The target is a DUF448 domain-containing protein from Helicobacter.

Target sequence: MLEVKIYNSFKFASLKTQRMCVVCRQKYLQSTMMRLCVKNEKIEVFCGFGRSFYLCKECADKPKSVERILKSRKLNTQENQIQLKEIITLWQYQSKNLH

Starting nanobody, numbered sequentially along the chain: QVKLEESGGGLVQAGRSLRLSCAASEHLLSIYAMGWFRQAPGKERESVAVISRLGDSTSYADSVKGRFTISRDNAKKTLYLQMNSLKPEDTAVYYCAAKYITRGEWDSWGQGTQVTVSS

All structures and binding effects described here are computed, not measured.

What does W106Y do in the nanobody's CDR3, where Trp106 has no steady contact with the target? Predicted affinity increases, and the edit is carried forward. Tyr106 only grazes the target's Glu79. A smaller, more polar ring may suit that acidic neighbor, though so faint a contact explains little.

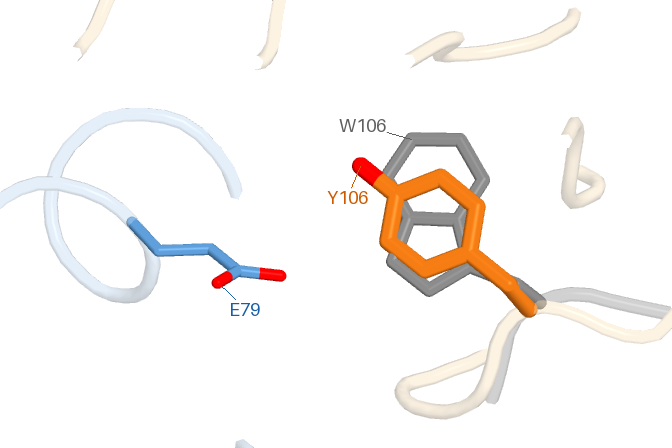
W106Y near target Glu79, with the old side chain gray, the new one orange and target residues blue. In every panel, a dashed line is a polar contact in that particular model; only those that persist from model to model count as bonds in the text.

In CDR3, Arg103 forms a salt bridge with the target's Glu44 and hydrogen bonds involving backbone with Val45 and Gln83, while Gly104's backbone bonds to Glu44. What follows from R103T+G104L? The design is predicted to bind far worse, with no reliable placement on the target. Lost charge or added bulk could be responsible.

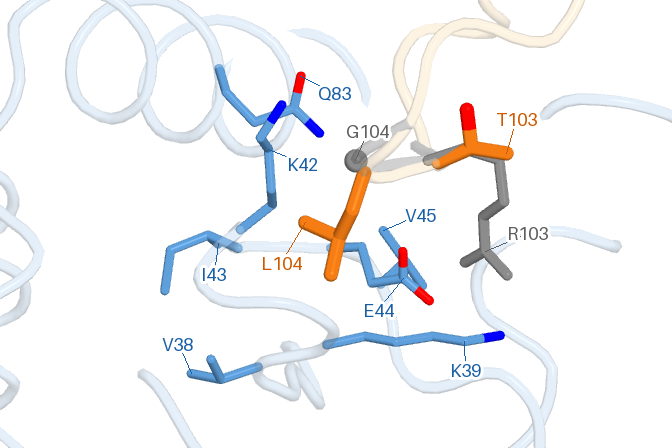
R103T+G104L overlaid on the earlier pose, near target Lys42, Glu44, Val45 and Gln83.

How does I101T fare, given that CDR3's Ile101 rests against the target's Glu86 and Leu90 and bonds to Gln83 through its backbone? Predicted affinity decreases sharply, and the binding arrangement becomes uncertain. Small, polar threonine probably covers this helix surface less well.

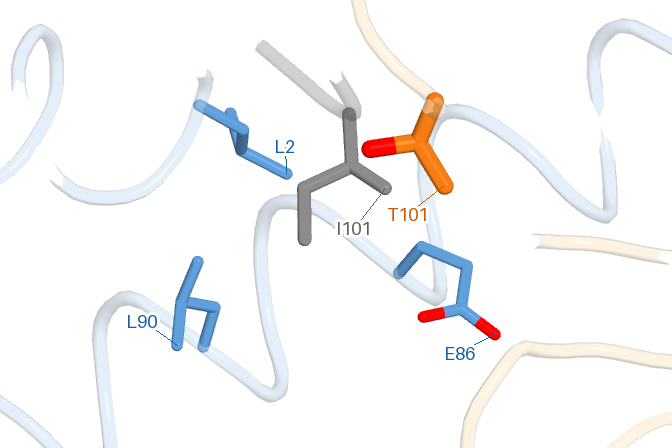
I101T with target Leu2, Glu86 and Leu90.

Next door, Tyr100 lies against the target's Lys5 and hydrogen bonds to Ser9. What about Y100W? This design is predicted to bind worse. Trp100 keeps the Lys5 contact, but the Ser9 bond disappears, as does the bond from the nanobody's Thr58 to Gln78. The larger ring may fit awkwardly.

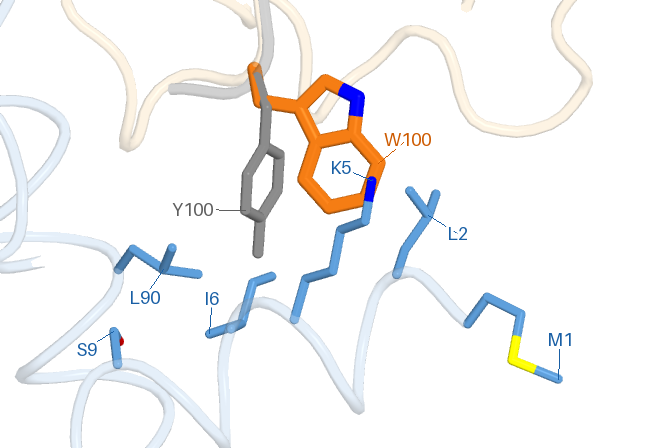
Y100W with target Lys5, Ile6, Ser9 and Leu90.

Does I31L matter in CDR1, where Ile31 touches the target's Leu2 and Lys5? Predicted affinity is essentially unchanged, and the edit is not kept. Leucine touches the same pair, suggesting that either hydrophobic shape serves. Elsewhere, the nanobody's Arg53 gains a salt bridge to Glu86, but its Asp56 approaches that like charge and Ile101 loses contact with Leu90.

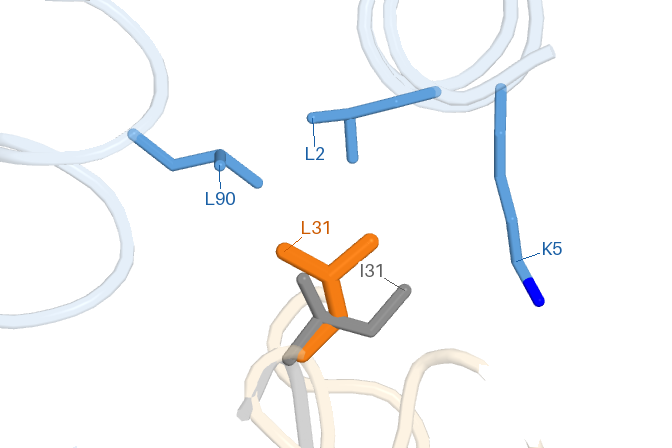
I31L with target Leu2, Lys5 and Leu90.

CDR2's Ser52 sits against the target's Glu86, and Gly104 bonds to Glu44. What comes of S52R+G104D? Predicted affinity decreases steeply, and no dependable complex emerges. Arginine may be too large, or aspartate may be repelled by Glu44; the pair cannot separate these possibilities.

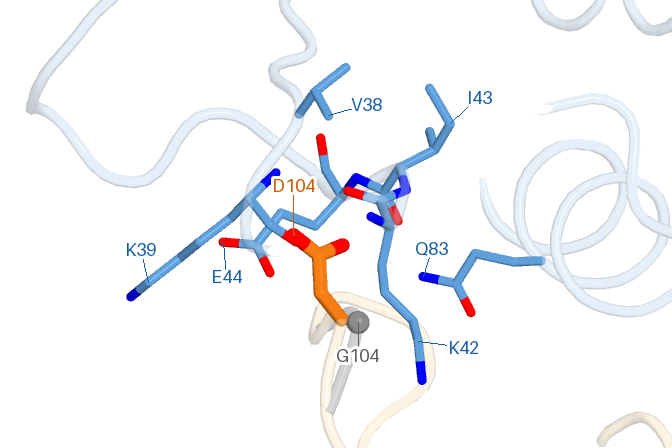
G104D overlaid on the earlier pose, near target Lys42, Ile43 and Glu44.

What happens with I101K, which puts a positive charge where isoleucine touches the target's Glu86 and Leu90? The nanobody is predicted to bind much worse and has no convincing pose. Lysine could in principle pair with Glu86, but this result and the threonine one suggest that hydrophobic packing matters more here.

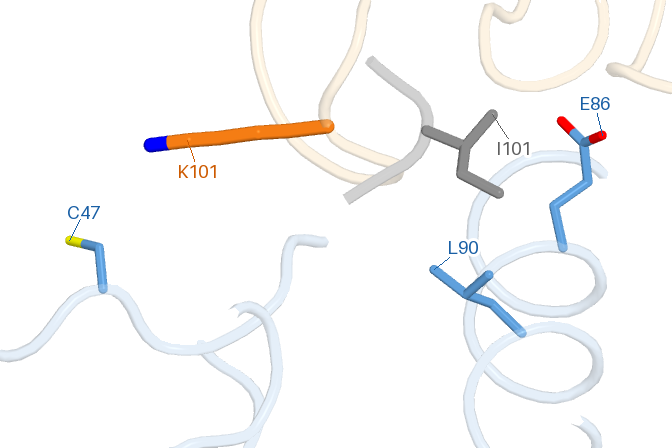
I101K overlaid on the earlier pose, near target Cys47, Glu86 and Leu90.

And G104N alone, at the glycine whose backbone bonds to the target's Glu44? Predicted affinity decreases greatly, leaving the pose in doubt. Even an uncharged replacement is costly, so the loop probably needs glycine's small size or unusual backbone freedom.

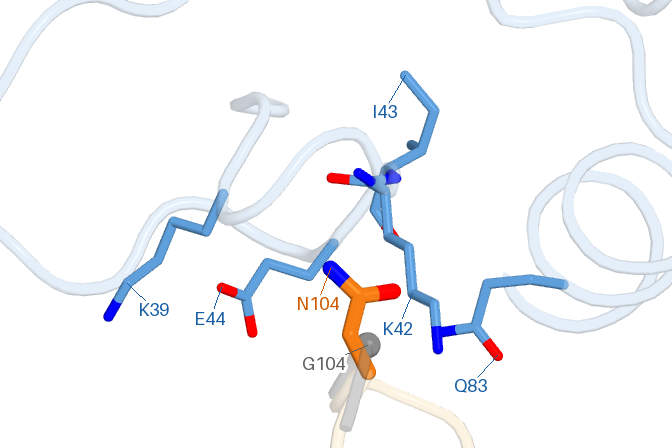
G104N with target Lys42, Ile43, Glu44 and Gln83.

In CDR2, Ser59 touches the target's Gln78. What does S59Y change? The design is predicted to bind about as well as the best design so far, and is set aside. Tyr59 reaches both Gln78 and Glu79, while the nanobody's Val50 loses Glu79 and Thr58 loses its bond to Gln78. Gains and losses may cancel.

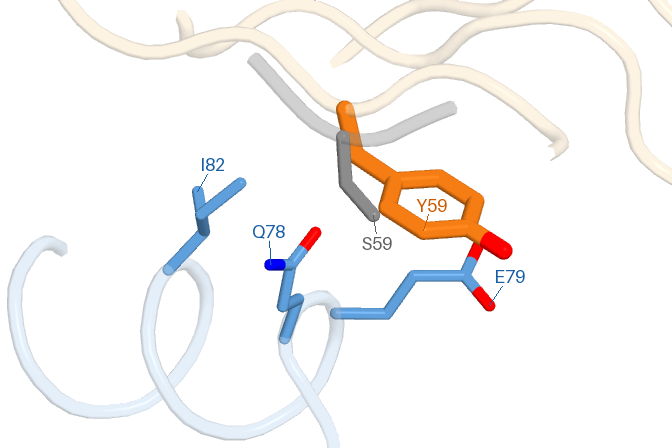
S59Y with target Gln78, Glu79 and Ile82.

CDR1's Tyr32 hydrogen bonds to the target's Lys5, and Arg103 engages Glu44, Val45 and Gln83. How does Y32W+R103N turn out? It is predicted to bind far worse. Trp32 has no lasting contact, and Asn103 keeps only the backbone bond to Gln83. The nanobody's Tyr100 also loses its Ser9 bond, although framework Ser47 gains one to Glu79. Either edit could contribute.

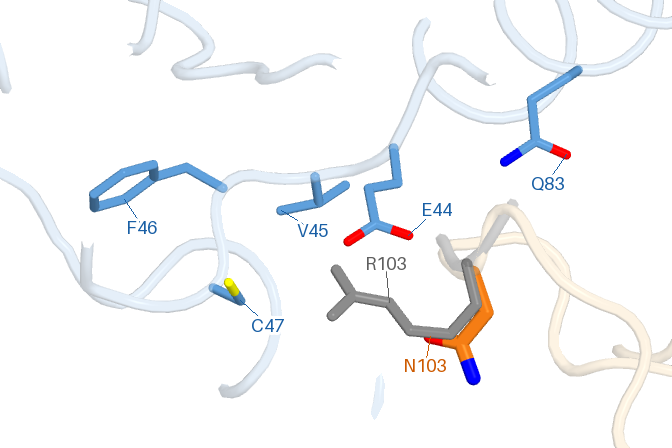
R103N with target Glu44, Val45 and Gln83.

What if S59R places arginine where serine meets the target's Gln78? Predicted affinity decreases drastically, and the nanobody's placement becomes unreliable. Nearby Glu79 might seem a natural partner, and tyrosine's bulk was tolerated, so the contacts offer no clear explanation.

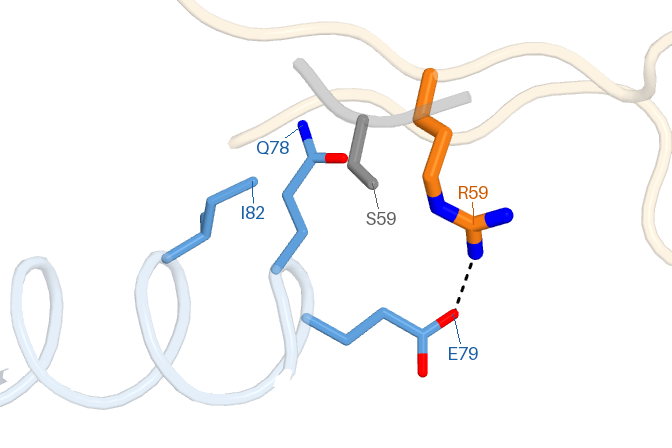
S59R with target Gln78, Glu79 and Ile82.

Tyr100's ring meets the target's Lys5, and it hydrogen bonds to Ser9. What is the effect of removing its hydroxyl with Y100F? Predicted affinity holds about level, and tyrosine stays. Phe100 keeps the Lys5 contact without the Ser9 bond. That bond therefore seems dispensable, and tryptophan's penalty more likely came from its size or shape.

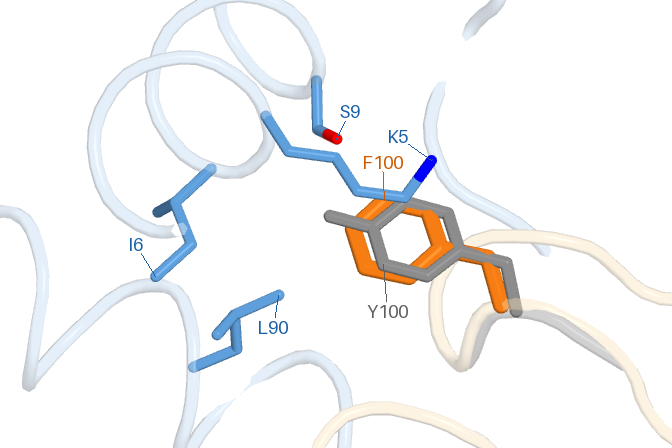
Y100F with target Lys5, Ile6, Ser9 and Leu90.

What does R103N do by itself, replacing the arginine that engages the target's Glu44, Val45 and Gln83? A large decrease in predicted affinity follows. Only the backbone bond to Gln83 survives, and the nanobody's Asp56 comes close to the like-charged Glu86. Short, neutral asparagine apparently cannot replace arginine's reach and charge, which could account for the earlier Y32W+R103N result too.

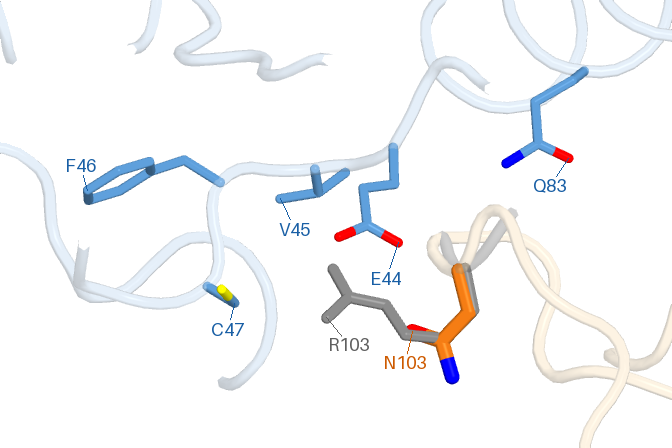
R103N with target Glu44, Val45 and Gln83.

CDR1's Ala33 just brushes the target's Glu86, as CDR3's Tyr106 does Glu79. Where does A33L+Y106P lead? The design is predicted to bind much worse, with no trustworthy pose. Such light contacts do not explain the loss. Leucine might crowd the interface, or proline might distort CDR3.

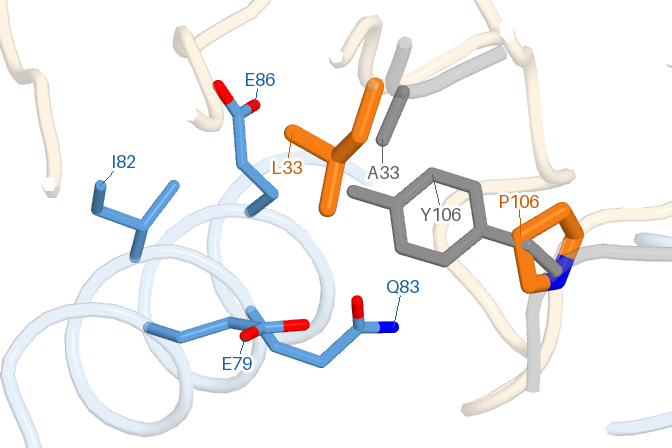
A33L+Y106P with target Glu79, Ile82, Gln83 and Glu86.

How about S57T, which adds a methyl group where CDR2's Ser57 lies against the target's Ile82? Predicted affinity decreases. Thr57 still touches Ile82, so the contacts reveal no cause, though a branched side chain may fit less comfortably.

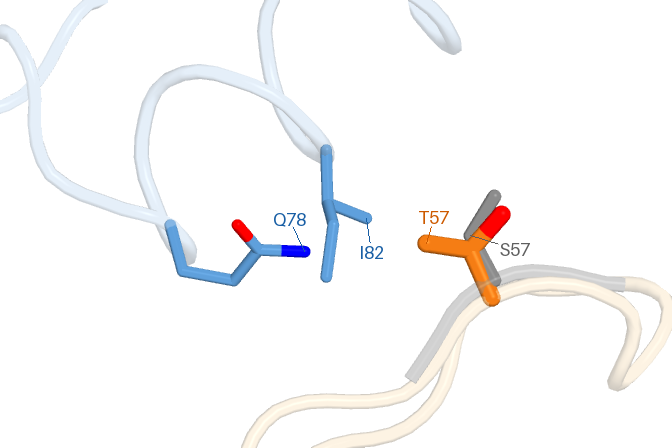
S57T with target Gln78 and Ile82.

What results from Y32D, which puts an acid in place of the tyrosine bonded to the target's Lys5? The nanobody is predicted to bind far worse, and its position is no longer well defined. Aspartate may be too short to reach Lys5, and it gives up the ring while adding negative charge near Glu86.

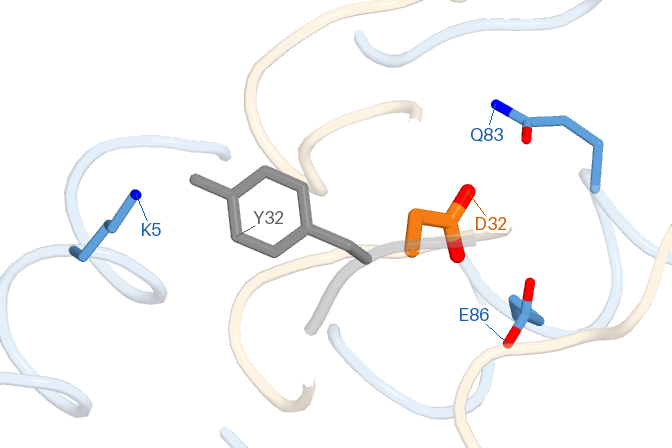
Y32D overlaid on the earlier pose, near target Lys5, Gln83 and Glu86.

In CDR2, Leu54 skims the target's Glu86 and Ser59 touches Gln78. What does L54F+S59V bring? This design is predicted to bind better and becomes the best design so far, with both edits kept. Phe54 and Val59 have the same partners as before, while the nanobody's Ser52 loses contact with Glu86. Valine may pack more snugly, but neither edit can be credited alone.

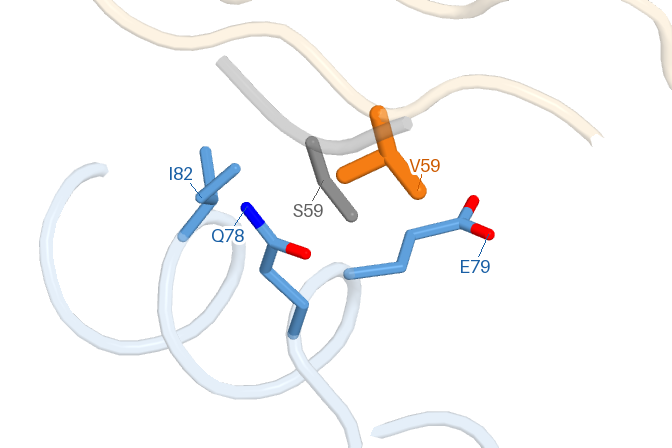
S59V with target Gln78, Glu79 and Ile82.

On this background, what does G104E do at the glycine bonded to the target's Glu44? Predicted affinity decreases severely, without a credible pose. Charge repulsion may contribute, but neutral asparagine was also costly, so the likelier common cause is the loss of glycine itself.

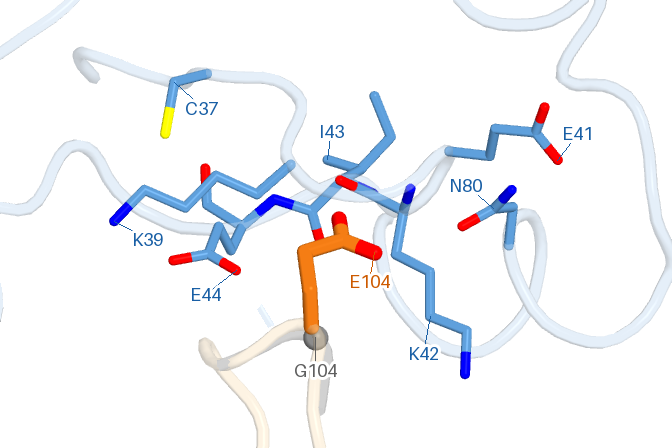
G104E overlaid on the earlier pose, near target Lys39, Lys42 and Glu44.

CDR3's Thr102 rests on the target's Val45, and their backbones share a hydrogen bond. What happens when T102V swaps its hydroxyl for a methyl? Predicted affinity increases, and the edit is kept. Val102 retains both interactions and also touches Ser9. The nanobody's Tyr100 now packs against Ser9 and Leu90, and Arg53 bonds to Thr89. A nonpolar side chain of the same shape probably suits this largely hydrophobic spot.

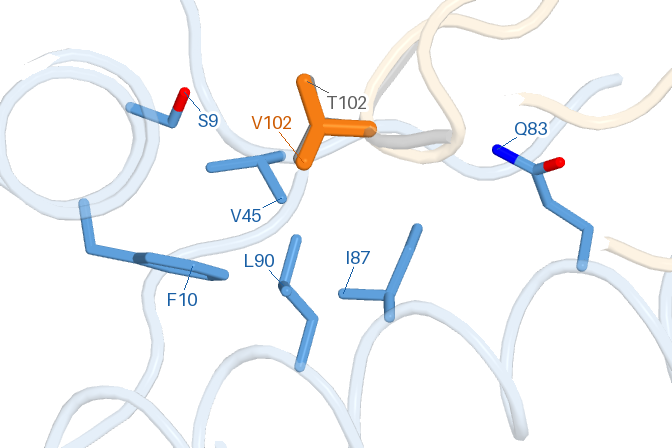
T102V with target Ser9, Phe10, Val45, Ile87 and Leu90.

The best design overall carries L54F+S59V+T102V+W106Y. It is predicted to bind far better than the starting nanobody, and its modelled interface is confident.

Final sequence: QVKLEESGGGLVQAGRSLRLSCAASEHLLSIYAMGWFRQAPGKERESVAVISRFGDSTVYADSVKGRFTISRDNAKKTLYLQMNSLKPEDTAVYYCAAKYIVRGEYDSWGQGTQVTVSS

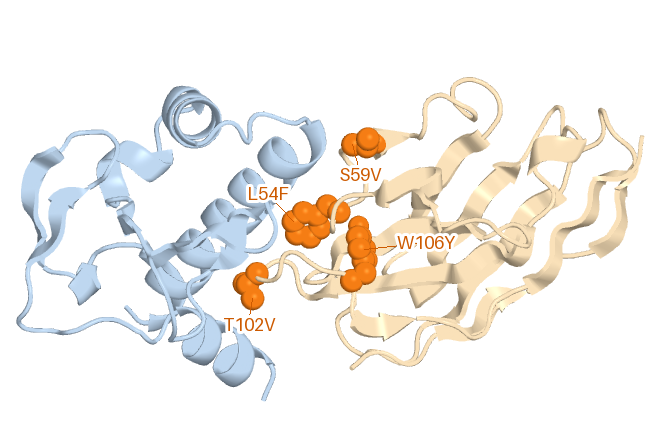
The final complex, with the target pale blue, the nanobody pale orange and side chains that differ from the start as orange spheres.

For this target, the predictions favor a CDR3 that spans the strand from Lys42 to Val45 and the neighboring helices. On the nanobody, that means tyrosine or phenylalanine at 100 against Lys5, hydrophobic isoleucine at 101 against Glu86 and Leu90, and valine at 102 against Val45. It also means arginine at 103 to pair with Glu44, and glycine at 104 for close backbone bonding. Glu105 pairs with the target's Lys42, though it was never varied.

Around this core, the predictions favor tyrosine at 32 and 106, isoleucine or leucine at 31, serine at 57, and Phe54 together with Val59. They argue against replacing Arg103 or Gly104, and against polar or charged residues at 101, tryptophan at 100, aspartate at 32, threonine at 57 and arginine at 59. An opposite charge nearby on the target is not reason enough to add a charged side chain.